Engineer: The binder covers a stretch of exposed strands, with a neighbouring helix and loops, on an AIG2-like family protein.

The target sequence is MPLYAAYGSNMDPAQMMQRAPHSPMAGTGWLEGWRLTFGGEDIGWEGALATIVEAPGSRVFVVLYDVLPQDEARLDRWEGGELGMHNKIRLRVQTLEGSVLAWLYVLDAYEGGLPSARYLGALADAAEAASAPADYVEALRTRPCTGITP

The starting design, an 88-residue minibinder, is GRERELLSEEEFVERIREFLRENPDDPRARRFVENIIRLLEVVVRQFPPGDPDRNRFEVRLDPRRYGSAEVVYDDAEELIRRLRELLR

Predicted complex (target, then binder):
């Protein structure tokens, strides 16, 4: 079965443990030819949500998990339970040990809009927790965003 | 359902047709199917002819229900055309 590749908050192994406790981390890798972006600003209460789009020459850091079927159902509820905002796609992820087939959630919305500063910071913290390269983490922290409104 | 259903192309097309019939005035239902088409177009670009991963696609059949199905087909481009027909 293909691995789950996380590029959002599930990059943080501690958060993933809470959401999918029987789904061990199986490494990290890169989704070559894609870029991390944001969309669905009309859906989220804190701005646009993370997604990926094809972009030659770019790459997205991912954390790989060996997700058990029971935990996949839990992840599906967490990712898609509110508004059906995500679909799945299978892509090849490049790892130090070669190319692996993985599945990823992709937002069921067009690219556009800005994430909240809080959400963007949480994404950067998750990438850092997963030992993403420091420049990748810094690039996340410095992306355009909106402020948090009280 | 925690287990992934395996669907033939015909079963999948009929499931999408039924979904659209049950949600005729919901723009989110139309958008859901349009996004499936976009993701199938990604599959065609990412997996060349002859790669078995070009002829299979994991998909959610209903955005309000948890779980997914595996769809197997002979011609991804024909499947895309069939789905577009349902949106007319």
């Amino acid at each position: 079965m293909p691995l789950y590749a996380a590029y959002g908050s599930n990059m943080d192994p501690a958060q993933m443990m809470q959401r999918a406790p029987h789904s061990p981390m199986a490494g990290t890798g890169w989704l070559e030819g894609w870029r991390l972006t944001f969309g669905g600003e009309d859906i989220g209460w804190e701005g646009a949500l993370a997604t990926i789009v094809e972009a030659p020459g770019s790459r997205v850091f991912v954390v790989l998990y060996d997700v058990l079927p029971q935990d996949e159902a839990r992840l599906d509820r967490w990712e898609g339970g509110e508004l059906g905002m995500h679909n799945k796609i299978r892509l090849r992820v490049q790892t130090l040990e070669g190319s692996v087939l993985a599945w990823l959630y992709v937002l069921d919305a067009y690219e556009g809009g800005l994430p909240s500063a809080r959400y963007l910071g949480a994404l950067a913290d998750a990438a850092e927790a997963a030992s993403a390269p420091a420049d990748y983490v810094e690039a996340l922290r410095t992306r355009p965003c909106t402020g948090i409104t009280p | 359902g925690r287990e992934r259903e395996l669907l033939s192309e015909e079963e999948f097309v009929e499931r999408i047709r039924e979904f659209l019939r049950e949600n005729p005035d919901d723009p989110r239902a139309r958008r859901f199917v349009e996004n499936i088409i976009r993701l199938l177009e990604v599959v065609v670009r990412q997996f060349p002819p002859g790669d078995p991963d070009r002829n299979r696609f994991e998909v959610r059949l209903d955005p309000r229900r948890y779980g997914s199905a595996e769809v197997v087909y002979d011609d991804a481009e024909e499947l895309i055309r069939r789905l577009r027909e349902l949106l007319r």

What does this surface offer?

Analyst: The target's strands mix hydrophobic side chains, including Trp34, Ile89 and Leu91, with charged ones such as Glu54, Lys88, Arg90 and Arg92. Its helix presents Glu72, Ala73, Asp76 and Arg77. Every structure and binding effect here is a computed prediction, with nothing measured.

Engineer: What happens with Phe57Arg and Tyr66Glu in the binder?

Analyst: Phe57, in the binder's second strand, only grazes target Lys88, while Tyr66, in a loop, rests against target Asp76 and Arg77. The design ranks far worse than the start, with no reliable placement on the target. Glutamate may be repelled by Asp76, or arginine may unsettle the binder's strand.

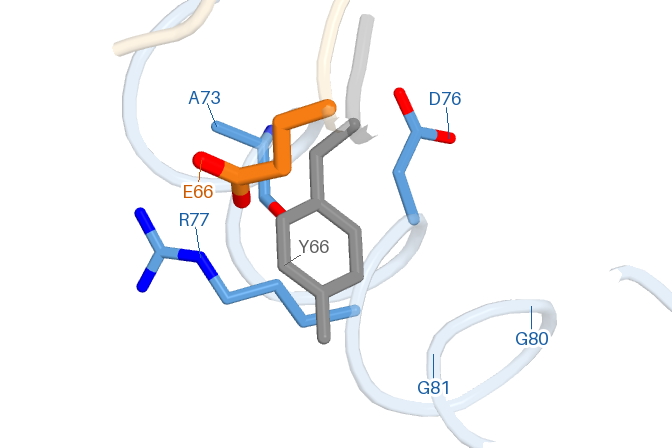
Tyr66Glu is shown near Asp76 and Arg77, with the old side chain gray, the new one orange and target residues blue. Throughout, dashed lines are the polar contacts of just the one model drawn; the discussion ignores those that don't recur across predictions.

Engineer: How about Phe32Leu with Val42Glu?

Analyst: Both are in the binder's second helix. Phe32 brushes target Asn87 and Asp108, and Val42 sits on Trp34 and Ile89. The modelled interface deteriorates sharply, leaving the binding arrangement uncertain. A carboxylate would plausibly suit that hydrophobic patch poorly, although losing Phe32 could contribute.

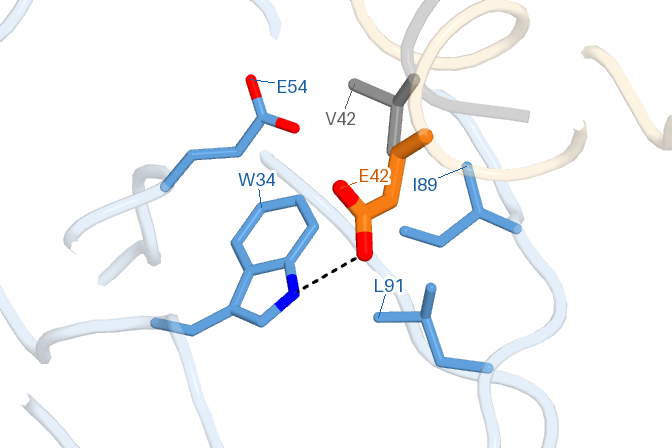
Val42Glu is shown with target Trp34, Glu54, Ile89 and Leu91.

Engineer: What do Phe47Met and Asp51Ser do?

Analyst: These share a binder loop, where Phe47 lies against target Arg92 and Leu101 and Asp51 forms a salt bridge with Arg92. The pair comes out far behind in the prediction, without a dependable pose. Removing both a ring and a negative charge may leave Arg92 poorly accommodated.

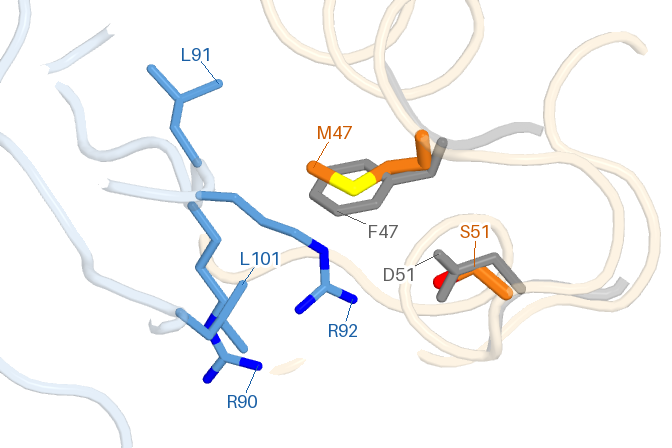
Phe47Met and Asp51Ser are shown near target Arg92 and Leu101.

Engineer: And Tyr66Phe alone?

Analyst: This removes just the hydroxyl from the ring lying against target Asp76 and Arg77. The design ranks about the same, so the start remains the current lead. Phenylalanine keeps the Asp76 contact but not the one with Arg77, suggesting that neither that contact nor the hydroxyl matters much here.

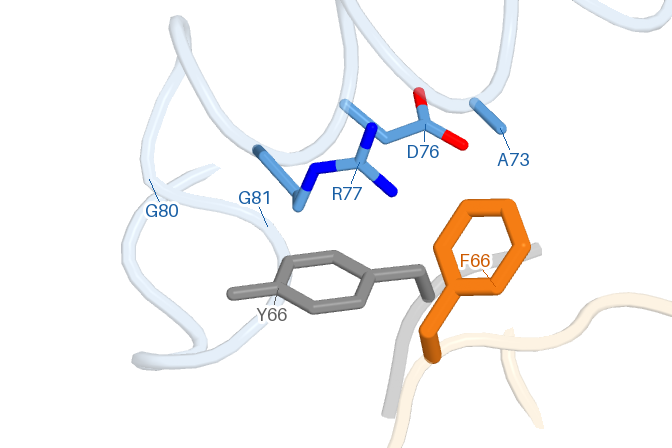
Tyr66Phe is shown beside target Ala73, Asp76 and Arg77.

Engineer: What about Arg31Leu and Gln46Leu?

Analyst: In the binder's second helix, Arg31 has no lasting partner on the target, whereas Gln46 hydrogen-bonds to Glu54 and touches Leu91. The replacements are expected to reduce affinity greatly, and no trustworthy complex emerges. Leucine cannot make the bond to Glu54, a likely cost, though position 31 changes too.

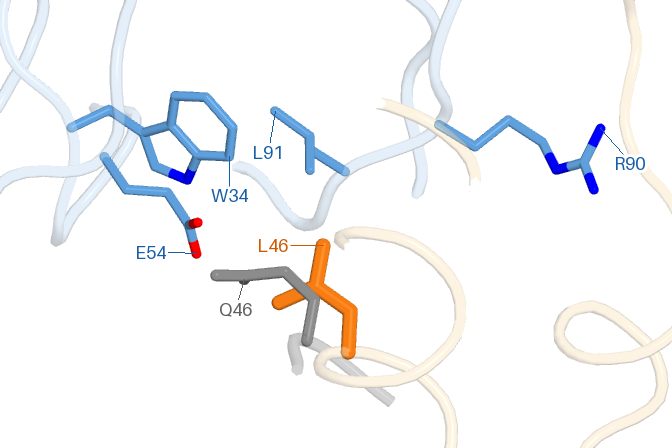
Gln46Leu is shown with target Trp34, Glu54 and Leu91.

Engineer: Suppose the same helix takes Arg28Lys and Val42Lys.

Analyst: Arg28 makes no regular target contact, and Val42 covers target Trp34 and Ile89. This ranks far worse, with the binder's position unresolved. Designs with either charge at 42 fare badly, which suggests a need for hydrophobic packing, although each carries another replacement.

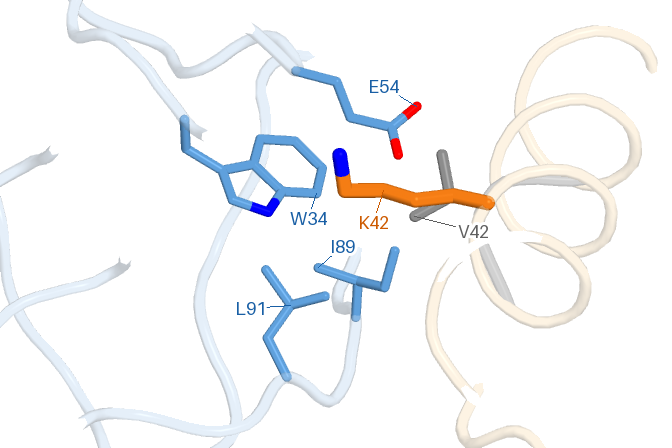
Val42Lys is shown near target Trp34, Glu54 and Ile89.

Engineer: How does Arg31His with Glu58Phe fare?

Analyst: Arg31 has no steady target contact. Glu58, in the binder's second strand, forms salt bridges with target Lys88 and Arg90 but also lies near the negative Glu72. The modelled interface improves, and this becomes the current lead. Phe58 nestles against Lys88, Arg90 and Trp103, His31 still lacks a steady partner, and binder Ser68 gains hydrogen bonds to Glu72 and Lys88. Lysine and arginine have long hydrocarbon stems, so a ring may cover them well while relieving repulsion from Glu72. The histidine's share is not separated out.

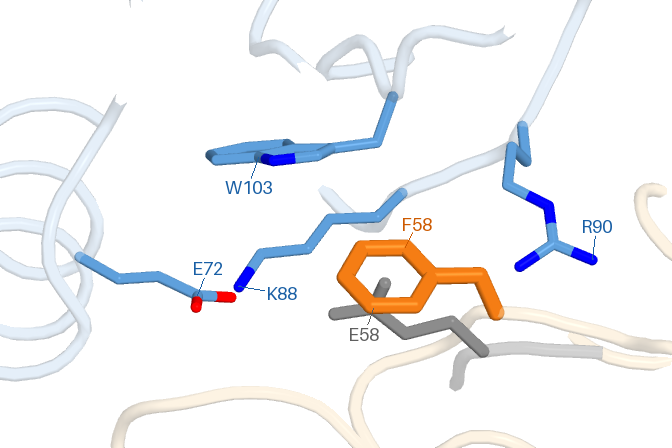
Glu58Phe is shown among target Glu72, Lys88, Arg90 and Trp103.

Engineer: On that lead, what follows from Arg45Lys and Gln46Ile?

Analyst: These helix neighbours both engage target Glu54, Arg45 by a salt bridge and Gln46 by a hydrogen bond. Gln46 also touches Trp34 and Leu91. The design falls far behind in the prediction and has no convincing pose. Lysine retains the charge but changes the geometry, and isoleucine's side chain cannot hydrogen-bond, so the hold on Glu54 probably suffers.

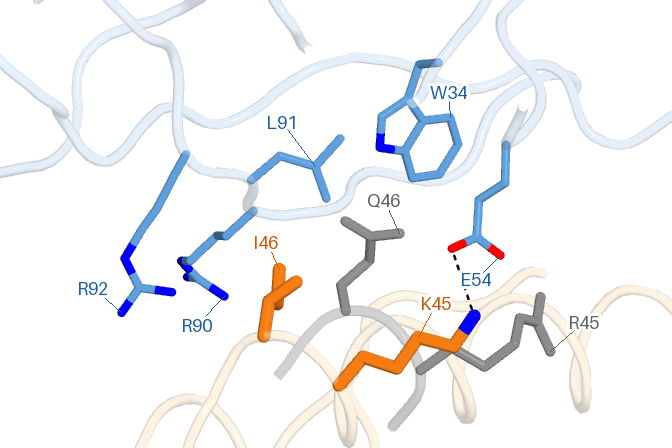
Arg45Lys and Gln46Ile are shown near target Trp34, Glu54 and Leu91.

Engineer: What does Tyr66Pro do?

Analyst: In the current lead, this loop tyrosine touches target Ala73, Asp76 and Arg77. The design ranks better and takes over as the lead. Proline touches the same residues, while binder His31 gains a hydrogen bond to the backbone of target Asp108. The local contacts do not explain the gain, but proline restricts the backbone and may hold the loop in a useful shape.

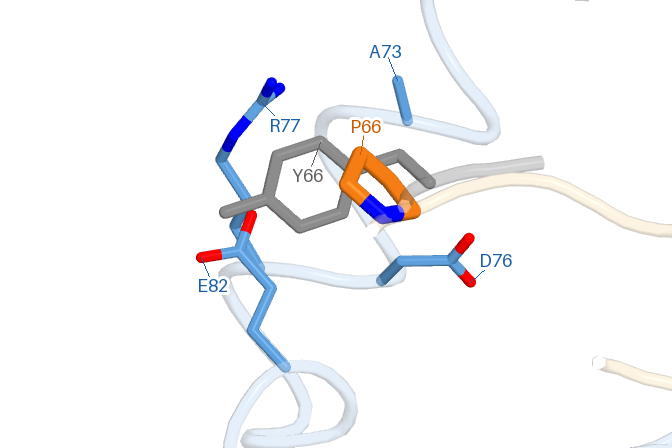
Tyr66Pro is shown against target Ala73, Asp76 and Arg77.

Engineer: And Gln46Met together with Pro66Arg?

Analyst: Gln46 bonds to target Glu54 beside Trp34 and Leu91, and Pro66 meets Ala73, Asp76 and Arg77. Predicted affinity drops steeply, and the binder finds no reliable position. Methionine lacks glutamine's amide, while arginine frees the loop and brings positive charge near Arg77. Either could be responsible.

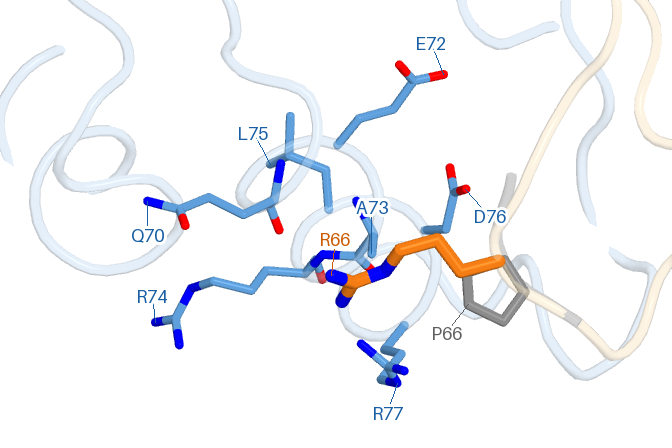
Pro66Arg is shown beside target Ala73, Asp76 and Arg77.

Engineer: What is the effect of Arg4His with Phe47Met?

Analyst: Arg4, in the binder's first strand, forms a salt bridge with target Glu72 and touches Met1. Phe47 leans on Arg92 and Leu101. The design ranks worse. His4 touches and hydrogen-bonds to Glu72, while Met47 only skims Arg90, Arg92 and Leu101. Both the lost salt bridge and the looser packing may count.

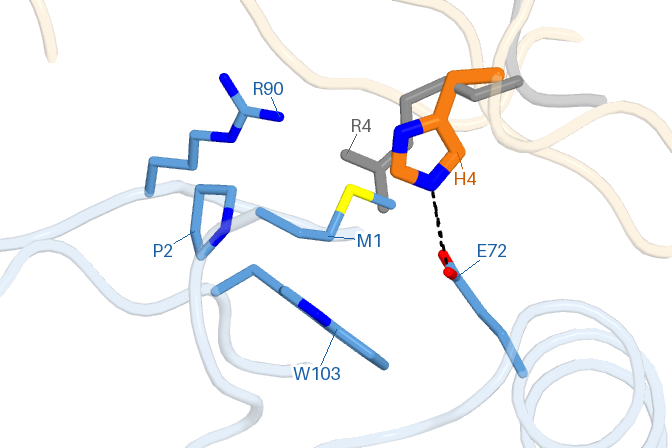
Arg4His is shown with target Met1, Glu72 and Arg90.

Engineer: How about Leu39Phe and Asp53Gln?

Analyst: Leu39, in the binder's second helix, contacts target Asn87 and Ile89. Asp53, in a loop, pairs with Arg92 and touches Leu101. The modelled interface deteriorates. Phe39 additionally reaches Val106, and Gln53 keeps Leu101 but loses the salt bridge. The binder shifts, its Arg60 pairing with target Asp108 as His31 loses its bonds there. Extra bulk may push the helix aside, or the missing charge may loosen the loop.

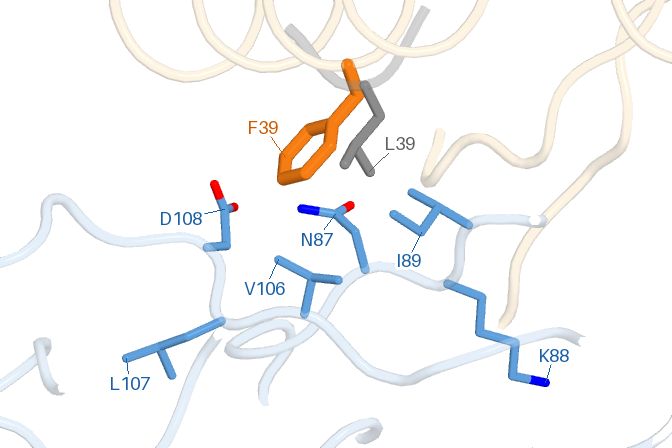
Leu39Phe is shown near target Asn87, Ile89 and Val106.

Engineer: What about Phe47Val by itself?

Analyst: The ring being replaced rests on target Arg92 and Leu101. This single replacement is expected to reduce affinity greatly, and it leaves no credible pose. Valine is hydrophobic but short, so the site probably needs a broad, flat side chain. The setbacks in both designs containing Met47 fit that reading.

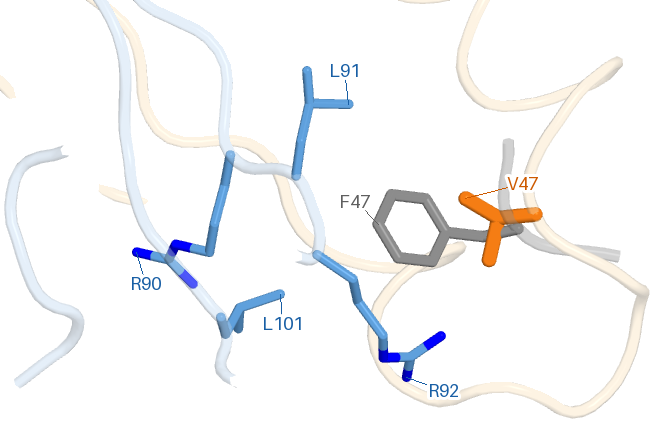
Phe47Val is shown beside target Arg92 and Leu101.

Engineer: And Arg2Lys?

Analyst: Arg2, near the binder's amino terminus, has no persistent target contact. The prediction is essentially unchanged, and the current lead stays. Lysine finds no steady partner either, as might be expected of a like-charged swap away from the interface.

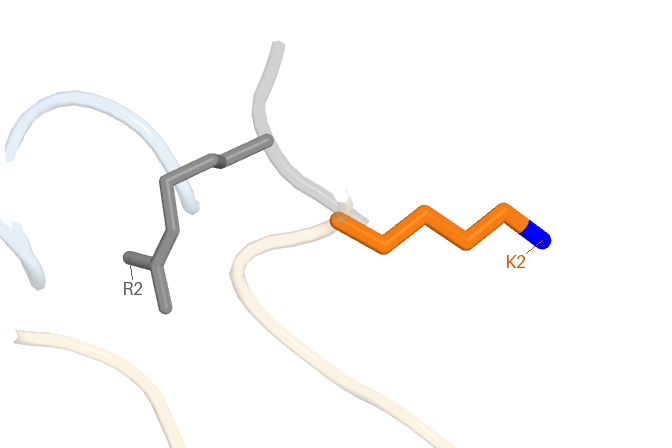
Arg2Lys is shown, with no target residue close enough to draw.

Engineer: What happens with Gly1Ser and Glu3Gln?

Analyst: Neither residue in this terminal loop regularly touches the target. The design comes out ahead in the prediction and becomes the current lead. Ser1 stays free, but Gln3 settles against target Pro69, Glu72 and Ala73 and hydrogen-bonds to Glu72 and Asp76. Binder Ser68 gives up its bond to Glu72. A neutral amide can donate hydrogen bonds to carboxylates that would repel glutamate, making Gln3 the likelier contributor, though it is not tested alone.

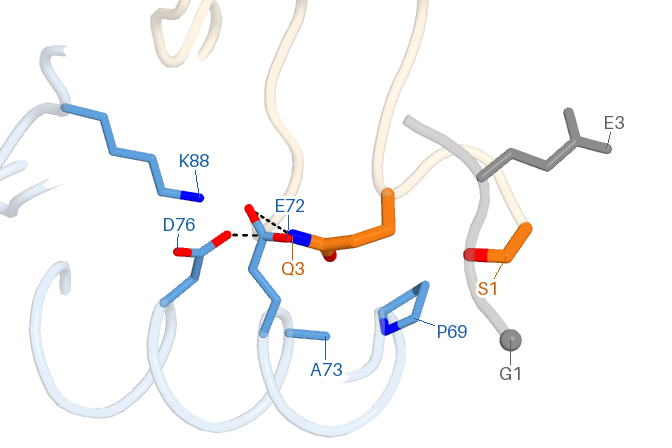
Gly1Ser and Glu3Gln are shown with target Pro69, Glu72, Ala73 and Asp76.

Engineer: What does Phe58Thr do to that design?

Analyst: Phe58 lies across target Lys88, Arg90 and Trp103. The design ranks worse. Threonine still touches Lys88 and Arg90 but misses Trp103. Binder Asp53 gains a salt bridge to Arg90, while Gln3 loses its bonds to Glu72 and Asp76. Since threonine is also uncharged, the ring's size and packing seem to matter beyond removing the original glutamate's charge.

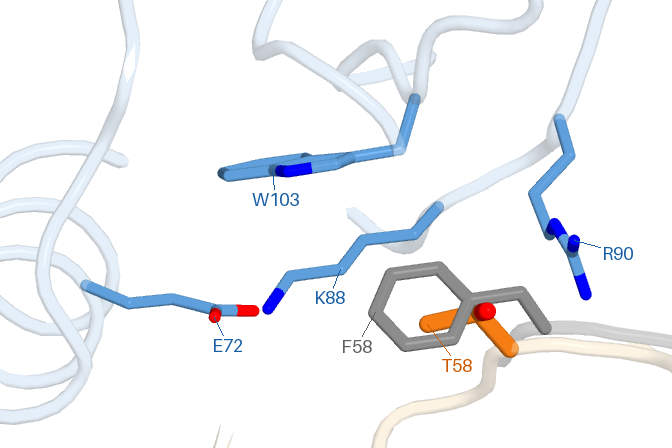
Phe58Thr is shown among target Lys88, Arg90 and Trp103.

Engineer: How do Arg60Tyr and Gly67Lys fare?

Analyst: Both are binder loop residues. Arg60 touches target Asp76, Asn87 and Lys88, hydrogen-bonds to the backbone of His86, and bonds through its own backbone to Asn87. Gly67's backbone bonds to Asp76. The modelled interface deteriorates sharply. Tyr60 keeps much of the packing and bonds to Asp76, but the His86 bond goes. Lys67 has no steady contact, and binder Gln3 loses its hold on Glu72 and Ala73. The loop may need a backbone shape that glycine adopts easily, though losing arginine could matter as much.

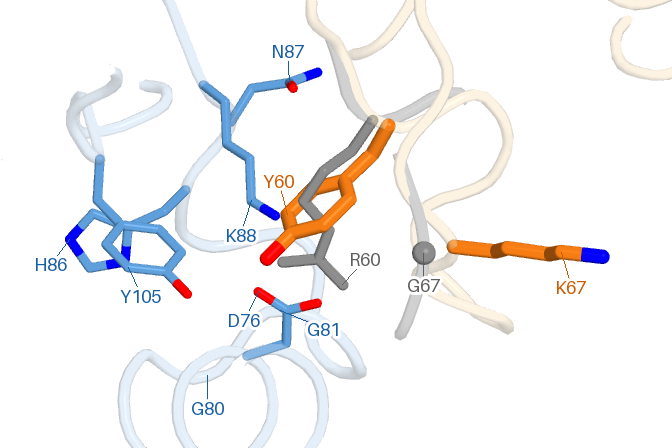
Arg60Tyr and Gly67Lys are shown near target Asp76, His86, Asn87 and Lys88.

Engineer: What about Leu39Ala with Pro66Tyr?

Analyst: Leu39 now contacts target Asn87, Ile89 and Val106, and Pro66 sits against Ala73, Asp76 and Arg77. The pair ranks far worse, with no dependable placement. Earlier leads keep their pose with Tyr66, so suspicion falls mainly on the gap alanine would leave over Ile89, although undoing the proline probably adds to the loss.

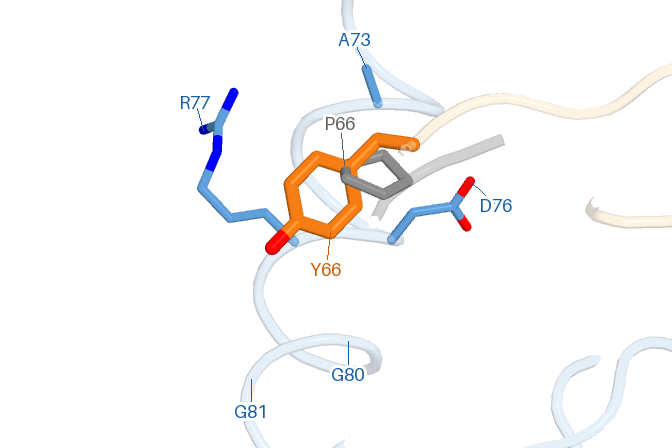
Pro66Tyr is shown beside target Ala73, Asp76 and Arg77.

Engineer: Which design is best overall?

Analyst: The one carrying Gly1Ser, Glu3Gln, Arg31His, Glu58Phe and Tyr66Pro. It ranks far better than the start, and its interface is predicted with confidence.

Its sequence is SRQRELLSEEEFVERIREFLRENPDDPRARHFVENIIRLLEVVVRQFPPGDPDRNRFFVRLDPRRPGSAEVVYDDAEELIRRLRELLR

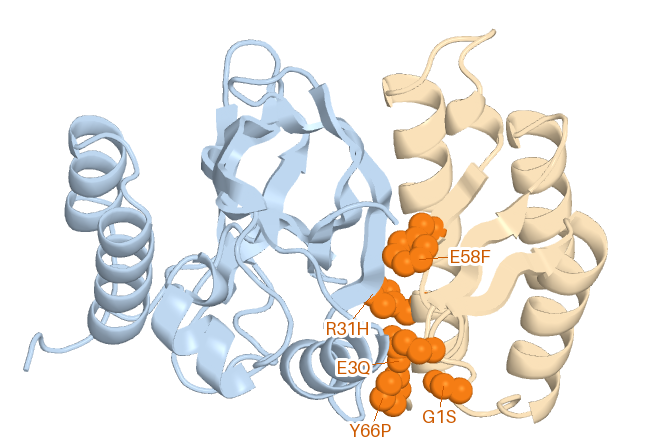
The final complex shows the target in pale blue, the binder in pale orange and side chains that differ from the start as orange spheres.

Engineer: So what does this target want from a binder?

Analyst: The predictions favor aromatic rings over the target's basic strand residues: binder Phe47 against Arg92 and Leu101, and Phe58 against Lys88, Arg90 and Trp103. Single replacements support both. Around target Ile89 and Trp34, they favor the aliphatic Leu39 and Val42, with Arg45 and Gln46 supplying polar partners for Glu54. Binder Asp51 and Asp53 complement Arg92, and Arg60 reaches the His86 backbone. The evidence for these comes from paired replacements and is less certain.

Along the target's helix, the favored arrangement has neutral Gln3 and positive Arg4 meeting acidic residues, Pro66 lying against the surface, and Gly67 offering its backbone to Asp76. The predictions argue against shrinking either ring, putting charge at 42, making 46 purely hydrophobic, greatly changing the size of 39, or placing acidic side chains near target Glu72 and Asp76.